Student: The target is a flavin reductase (NADPH)-like protein from Comatulida.

Target sequence: MTLKVVVLGATGKTGSQVVDEALIRGHHVVAIVRNPSKITQKHANLKVVSGNVMSAEFLAQQFQEQDVVISCIGTNTPTLFKVTLYTDTMRSILEAMRTAGVKRLATVTAWGTKYDPKDHGPFWMEWLLNTFLIGRILTNMSEMEDMIMACAQQNDDIKYTVVRPPGLKDAPMTDKLIIAEERNVLHQTPYFISRADVARFILDSLEGDQWHNKAVAIGTES

Starting minibinder: SVAAAEAHLAEIERQAPAVLARIRSPRDRRLFLSFYRRKFPIYARLIRRQAERERRREELGEEPDADDDEADAAGLQAIREEMGDALKEWRKSQ

In silico complex, binder last:
């Protein structure tokens, strides 16, 4: 089934893989970018648009007649400051989806975005993660997940899929089974997944309704 | 700022002994120390680089550099990979 797909964060490492995979599958892609010179893909089905993702009005114009919004916006930069990127951009995205009547959303967070009392590490491991890794990023990712879920409950009819991958690496797409479960982390898969396999899962998740209104931890088989 | 970055790093150094003291398992203490000793210097370098880039931007008007952001992300990814390995090893022993 051919889809009309809007990709935000399209110049990022994950977003570029999503654009490539969507085009390979014959979909029509609108890639929203800050700097169009960083998009190197050329394809008859690809439209590149430059604009402010913090503007719900701009996004609503780009979302017209589209089937799905995929957001790959994110940051890995360590910082001493509160992270708000995820909630700020998603607020604009959700408002624009409402205005344009687009009801399908896919976005990327990470293993550990939510706390699960049955599925967490010891306190000293959590201290190490929060101190040295993406604790502030994970907090804002968690707030973004809450925002999406609240929006879906309020008669917006948004059908979201939140994809929680482990560590991301630059490697080719594999033939491996992508294990996917509605939980915070996986225990029996490698701690890294190629960005191309994340893109494969995102595009697969658009087929049917299996992953509607779910936050899903993914990983490739060993 | 550079001063804020150094205060942040000093606070981590102040907290780490208290966290270690709460760990009962000798194996878990060894894992904590092994990770902390390997990763704190890497993290400190990244935070100091970030503070220095901000200082240069303010004083010299330099533009943000995407290659610096990518290098920081690679450093963070390496720390995340090592944490994942440590967690996997801990779960095997449970």
């Amino acid at each position: 089934m051919t889809l009309k797909v809007v990709v935000l964060g399209a110049t990022g490492k994950t977003g570029s893989q999503v654009v490539d995979e969507a085009l390979i599958r014959g979909h029509h892609v609108v890639a929203i970018v800050r700097n169009p010179s960083k998009i190197t893909q050329k394809h008859a089905n690809l439209k590149v648009v430059s604009g402010n993702v913090m503007s719900a009005e701009f996004l609503a114009q780009q979302f017209q007649e589209q089937d799905v919004v995929i957001s790959c916006i994110g940051t890995n930069t360590p910082t001493l400051f509160k992270v708000t990127l995820y909630t700020d951009t998603m607020r604009s995205i959700l408002e624009a989806m409402r205005t344009a009547g687009v009801k399908r959303l896919a976005t990327v967070t990470a293993w550990g975005t939510k706390y699960d009392p049955k599925d967490h590490g010891p306190f000293w491991m959590e201290w190490l993660l929060n101190t040295f890794l993406i604790g502030r990023i994970l907090t804002n990712m968690s707030e973004m997940e809450d925002m999406i879920m609240a929006c879906a409950q309020q008669n917006d009819d948004i059908k979201y899929t939140v994809v929680r991958p482990p560590g991301l690496k630059d490697a080719p797409m594999t033939d491996k089974l992508i294990i996917a479960e509605e939980r915070n982390v996986l225990h029996q898969t490698p701690y890294f997944i190629s960005r191309a396999d994340v893109a494969r899962f995102i595009l697969d998740s658009l087929e049917g309704d299996q992953w509607h209104n779910k936050a899903v931890a993914i990983g490739t088989e060993s | 700022s550079v001063a804020a970055a150094e205060a942040h790093l000093a606070e981590i150094e102040r907290q780490a002994p208290a966290v270690l003291a709460r760990i009962r398992s000798p194996r878990d203490r060894r894992l904590f120390l092994s990770f902390y000793r390997r990763k704190f210097p890497i993290y400190a370098r990244l935070i100091r680089r970030q503070a220095e880039r901000e200082r240069r931007r303010e004083e010299l008007g330099e533009e943000p550099d995407a290659d610096d952001d990518e290098a920081d992300a690679a450093g963070l990814q390496a720390i995340r990979e090592e944490m994942g390995d440590a967690l996997k090893e801990w779960r095997k022993s449970q």

Tutor: All structures and binding outcomes here are predicted, not measured.

Student: If binder Glu81, in helix 3, became Gln, would the design lose grip?

Tutor: No, its predicted grip stays about the same. Either side chain rests against target Phe192, so the charge seems dispensable. The starting design remains the parent sequence.

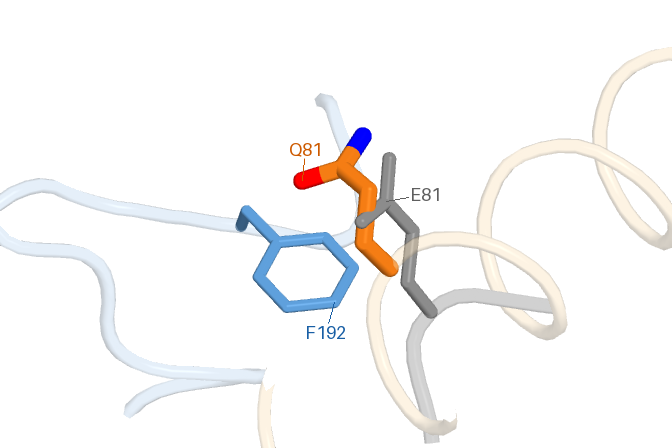
Glu81 to Gln beside target Phe192, with the old side chain gray, the new one orange and target residues blue. These views use one predicted model apiece and draw its polar contacts as dashes; the text counts only contacts that most of the models share.

Student: What happens if we go with Leu46 to Ile in helix 2?

Tutor: Predicted binding is roughly unchanged, so we keep Leu. It only grazes target Pro78, and Ile makes no lasting contact, suggesting little is at stake.

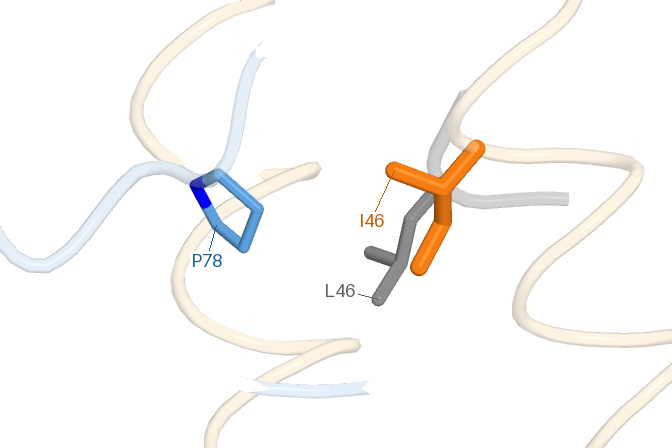
Leu46 to Ile near target Pro78.

Student: Do Phe32 to Met and Phe35 to Lys, both in helix 2, cost us anything?

Tutor: Yes, predicted binding falls sharply, and we drop both. Phe32 lies against target Trp124, Trp127 and Leu128, and Phe35 against Leu128 and Phe132. The variant cannot be placed reliably on the target. Removing rings and adding charge probably suits this greasy surface poorly, but neither mutation can be singled out.

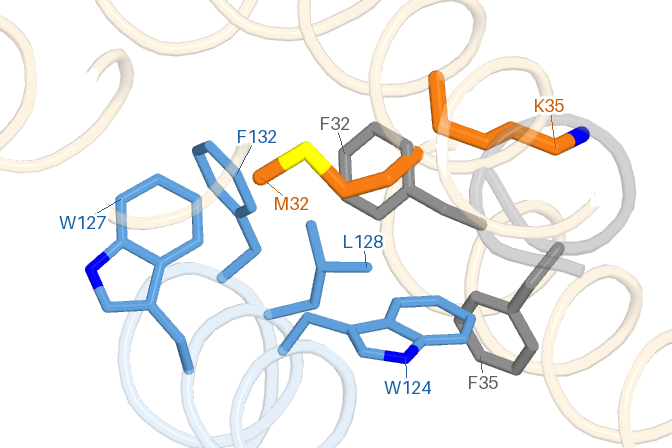
Phe32 to Met and Phe35 to Lys, with target Trp124, Trp127, Leu128 and Phe132.

Student: Tell me what Gln50 to Glu in helix 2, with Lys88 to Met in helix 3, does to affinity.

Tutor: It raises predicted affinity, and this becomes the parent sequence. Gln50 hydrogen-bonds to the backbone of target Pro78, whereas Glu bonds to Thr79 and the Leu80 backbone. Position 88 shifts from target Tyr191 to Pro190. Glu's carboxylate may suit that loop's hydrogen-bond donors, though either mutation could be responsible.

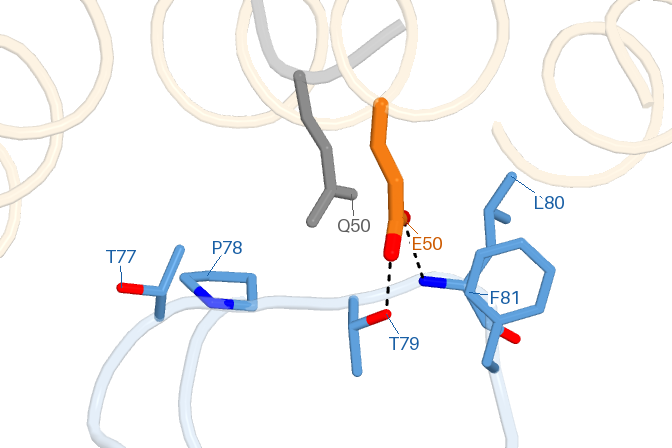
Gln50 to Glu beside the target loop from Thr77 to Phe81.

Student: What's the effect of Phe32 to Ile alone?

Tutor: Negative, by prediction, so Phe stays. Ile reaches target Trp124 but loses Trp127 and Leu128, and binder Leu31 slips off Trp124. Being hydrophobic is apparently insufficient without the ring's breadth.

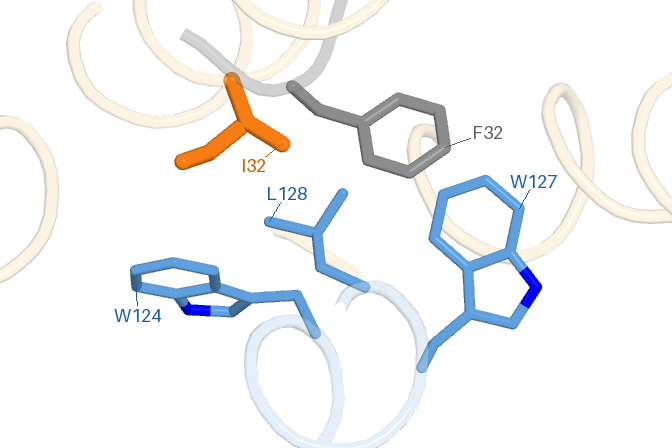
Phe32 to Ile, with target Trp124, Trp127 and Leu128.

Student: Would a Glu50 to Tyr variant lose grip?

Tutor: Yes, its modelled grip loosens, so we keep Glu. Tyr leans on target Thr77, Pro78 and Phe81 but gives up the hydrogen bonds to Thr79 and Leu80. Those bonds seem worth more than added bulk.

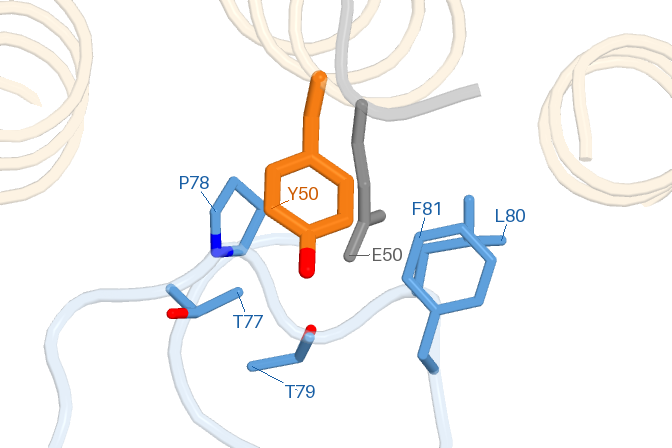
Glu50 to Tyr, with target Thr77, Pro78, Thr79, Leu80 and Phe81.

Student: What happens with Arg22 to Trp in helix 1 and Asp28 to Ile in helix 2?

Tutor: Predicted binding gets much weaker, and both are discarded. In the parent sequence, Arg22 meets target Phe123 and Asp28 meets Trp124. The variant has no trustworthy bound arrangement, so the cause is unclear. Hydrophobic replacements don't automatically help beside aromatic residues.

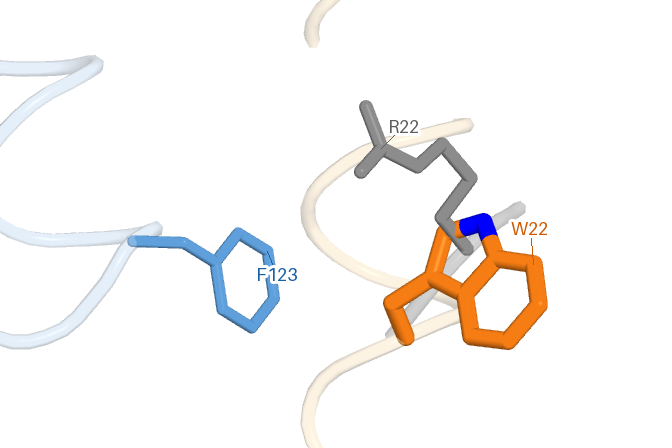
Arg22 to Trp beside target Phe123.

Student: Does Ala5 to Gln, early in helix 1, cost us anything?

Tutor: Yes, some predicted binding is lost, so Ala stays. It merely brushes target Leu80, while Gln makes fuller contact. The contacts don't explain the loss.

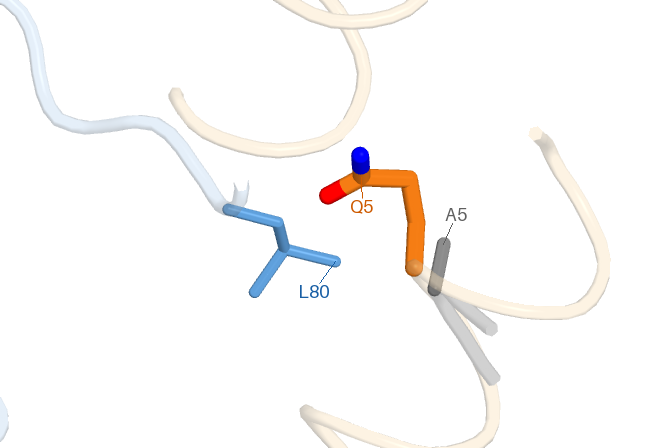
Ala5 to Gln beside target Leu80.

Student: Tell me what Gln77 to Leu and Leu87 to Met, in helix 3, do to affinity.

Tutor: They leave predicted affinity about level, and neither is kept. Leu77 cannot make Gln's hydrogen bond to the backbone of target Leu168. Met87 retains target Met125 and Tyr191 while also reaching Gly121 and Pro122. A loss and a gain may cancel.

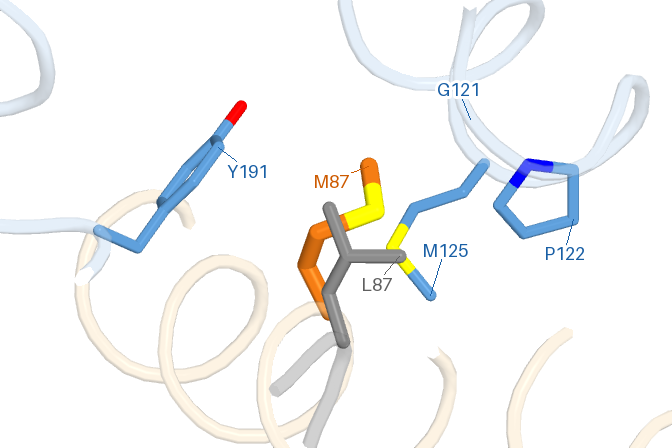
Leu87 to Met, with target Gly121, Pro122, Met125 and Tyr191.

Student: What's the effect of Met83 to Ile with Arg91 to Asn, also in helix 3?

Tutor: Negative, as computed, so the parent sequence stands. Ile83 keeps target Leu129 and picks up Leu133, but loses Met125 and Leu128. Asn91 still hydrogen-bonds to target Tyr191 but no longer reaches His187. Binder Gln77 also loses its backbone bond. Shorter reach may hurt at either mutated position.

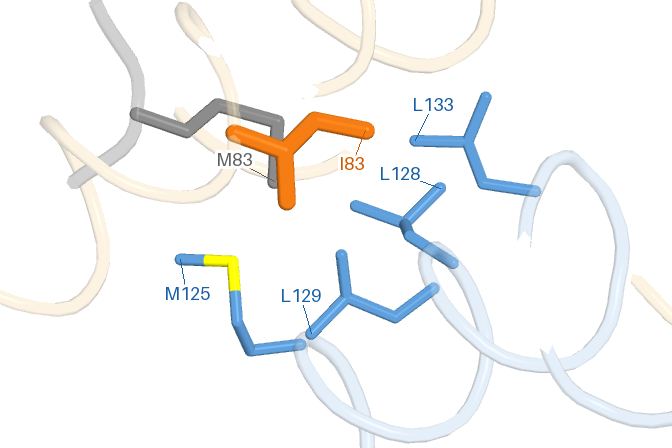
Met83 to Ile, with target Met125, Leu128, Leu129 and Leu133.

Student: Would Gln77 to Lys by itself loosen the grip?

Tutor: Yes, the predicted grip loosens, so Gln stays. Lys loses the bond to target Leu168 and only skims Asp170. That bond may matter, although the variant with Leu77 and Met87 held level without it.

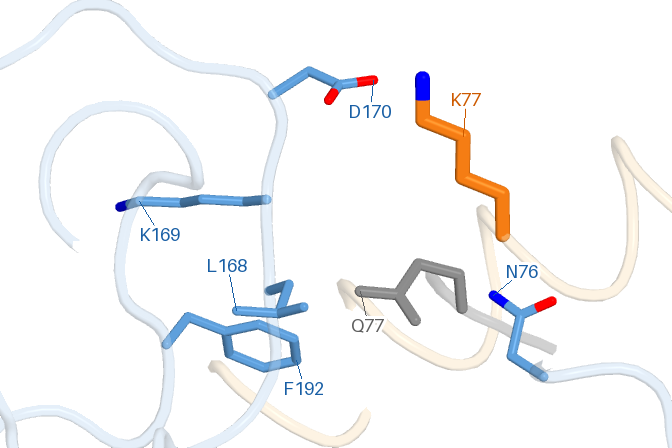
Gln77 to Lys, with target Asn76, Leu168, Lys169, Asp170 and Phe192.

Student: What happens if we go with Ile12 to Pro in helix 1 and Lys39 to Gln in helix 2?

Tutor: Predicted binding improves, and both enter the parent sequence. Pro12 keeps target Thr131 and Phe132 but loses Trp127, while Gln39 touches Phe132 as Lys did. The contacts offer no clear reason, and proline usually strains a helix. Removing charge beside Phe132 might help, but the mutations aren't separated.

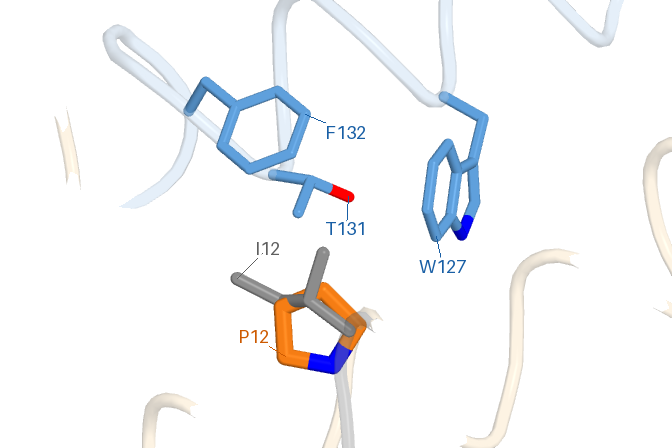
Ile12 to Pro, with target Trp127, Thr131 and Phe132.

Student: Does Ala73 to Leu, in helix 3, cost any binding?

Tutor: No, it gains predicted binding and is carried forward. Ala has no stable target contact, while Leu reaches target Thr77, probably filling space beside that loop.

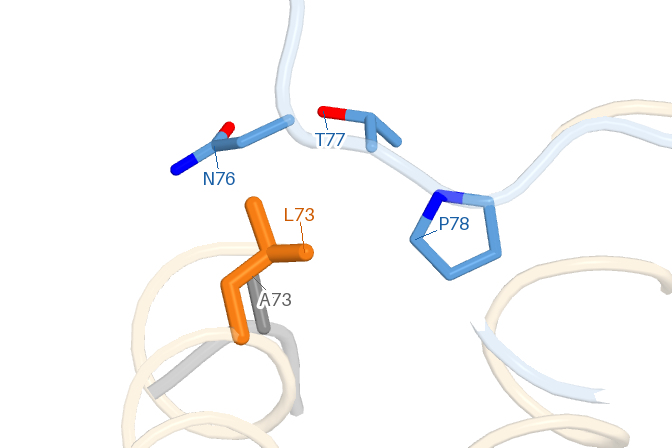
Ala73 to Leu, with target Asn76, Thr77 and Pro78.

Student: Tell me what Gln39 to Leu does to affinity.

Tutor: It raises computed affinity, so Leu joins the parent sequence. Gln touches target Phe132, whereas Leu nestles among Leu128, Phe132 and Leu133. A nonpolar side chain likely suits that oily patch better than Lys or Gln. Binder Arg91 also gains contact with target His187.

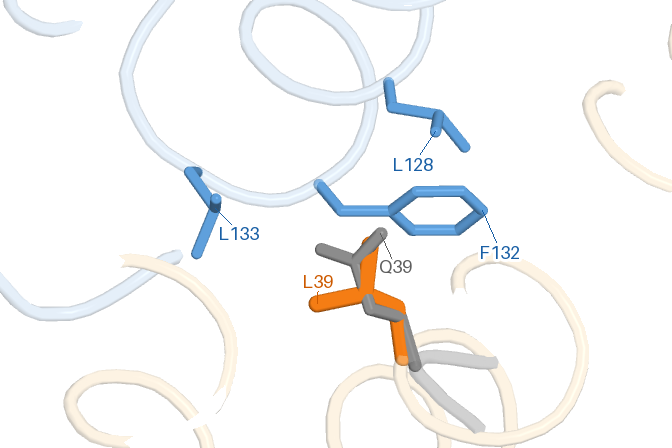
Gln39 to Leu, with target Leu128, Phe132 and Leu133.

Student: And, Gln15 to Phe in helix 1 with Gly84 to Leu in helix 3?

Tutor: Negative, strongly so in the prediction, and we keep neither. Phe15 still touches target Trp127 but lacks Gln's hydrogen bond to it. Leu84 presses against target Phe192, which Gly scarcely meets. Meanwhile, binder His8 and Pro12 lose their target contacts. The lost bond or the extra bulk at either site may unseat helix 1.

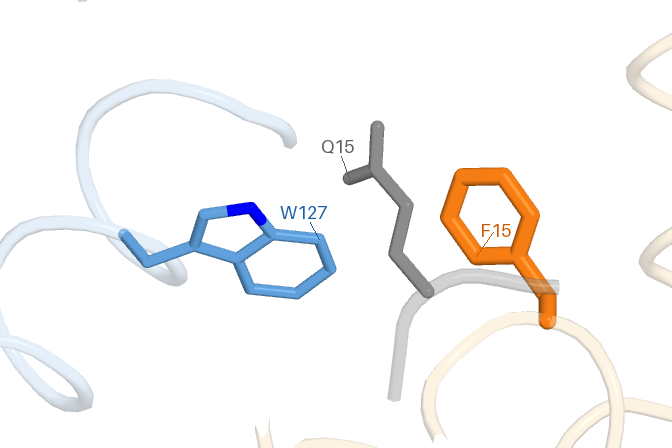
Gln15 to Phe beside target Trp127.

Student: Would a Phe40 to Met variant, in helix 2, lose grip?

Tutor: No, its expected grip is about the same, and Phe stays. Both side chains contact target Phe132, so a ring seems optional here.

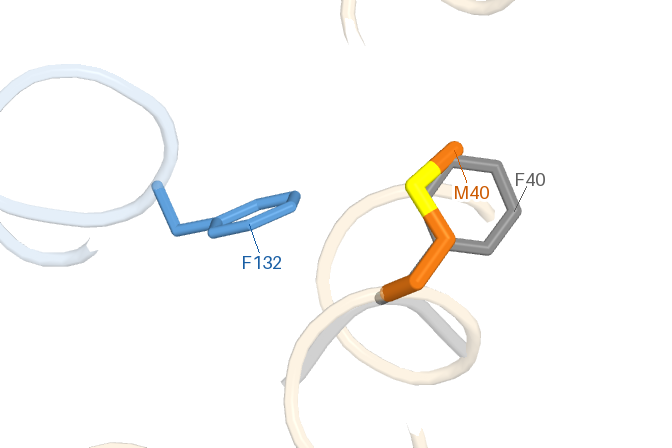
Phe40 to Met beside target Phe132.

Student: Which design comes out best?

Tutor: The one carrying Ile12 to Pro, Lys39 to Leu, Gln50 to Glu, Ala73 to Leu and Lys88 to Met. It is predicted to bind far better than the start, with a confidently modelled interface.

Final sequence: SVAAAEAHLAEPERQAPAVLARIRSPRDRRLFLSFYRRLFPIYARLIRREAERERRREELGEEPDADDDEADLAGLQAIREEMGDALMEWRKSQ

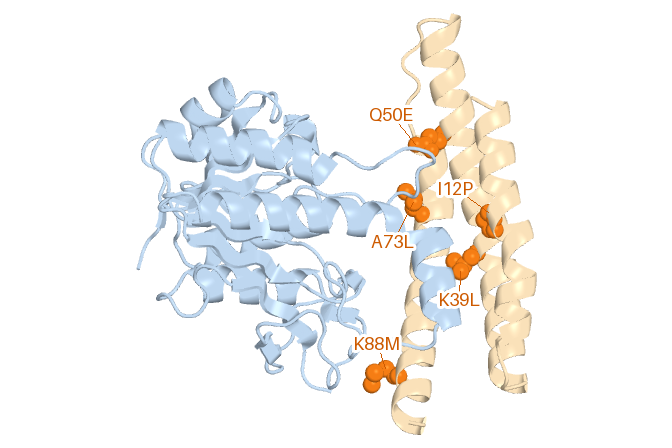
The final complex, with the target pale blue, the binder pale orange and side chains that differ from the start as orange spheres.

Student: So what does this target want from a binder?

Tutor: The predictions favor nonpolar cover for the target's helical stretch from Phe123 to Leu133. On the binder, that means a broad ring at 32 and Leu at 39, supported by Phe35, Tyr36 and Met83, with Phe or Met at 40. At the target's Thr77 to Phe81 loop, they favor a hydrogen-bonding Glu at binder position 50 and Leu at 73.

They also support keeping binder Gln15, Gln77 and Arg91, which hydrogen-bond to target Trp127, Leu168 and Tyr191 respectively, though only Gln77 is varied alone. Binder positions 46 and 81 tolerate conservative swaps.

They argue against shrinking binder Phe32, putting Gln at 5 or Lys at 77, and trading hydrogen bonds for bulk. The largest predicted losses come from paired mutations at 32 and 35, 22 and 28, and 15 and 84, so change those positions cautiously and one at a time.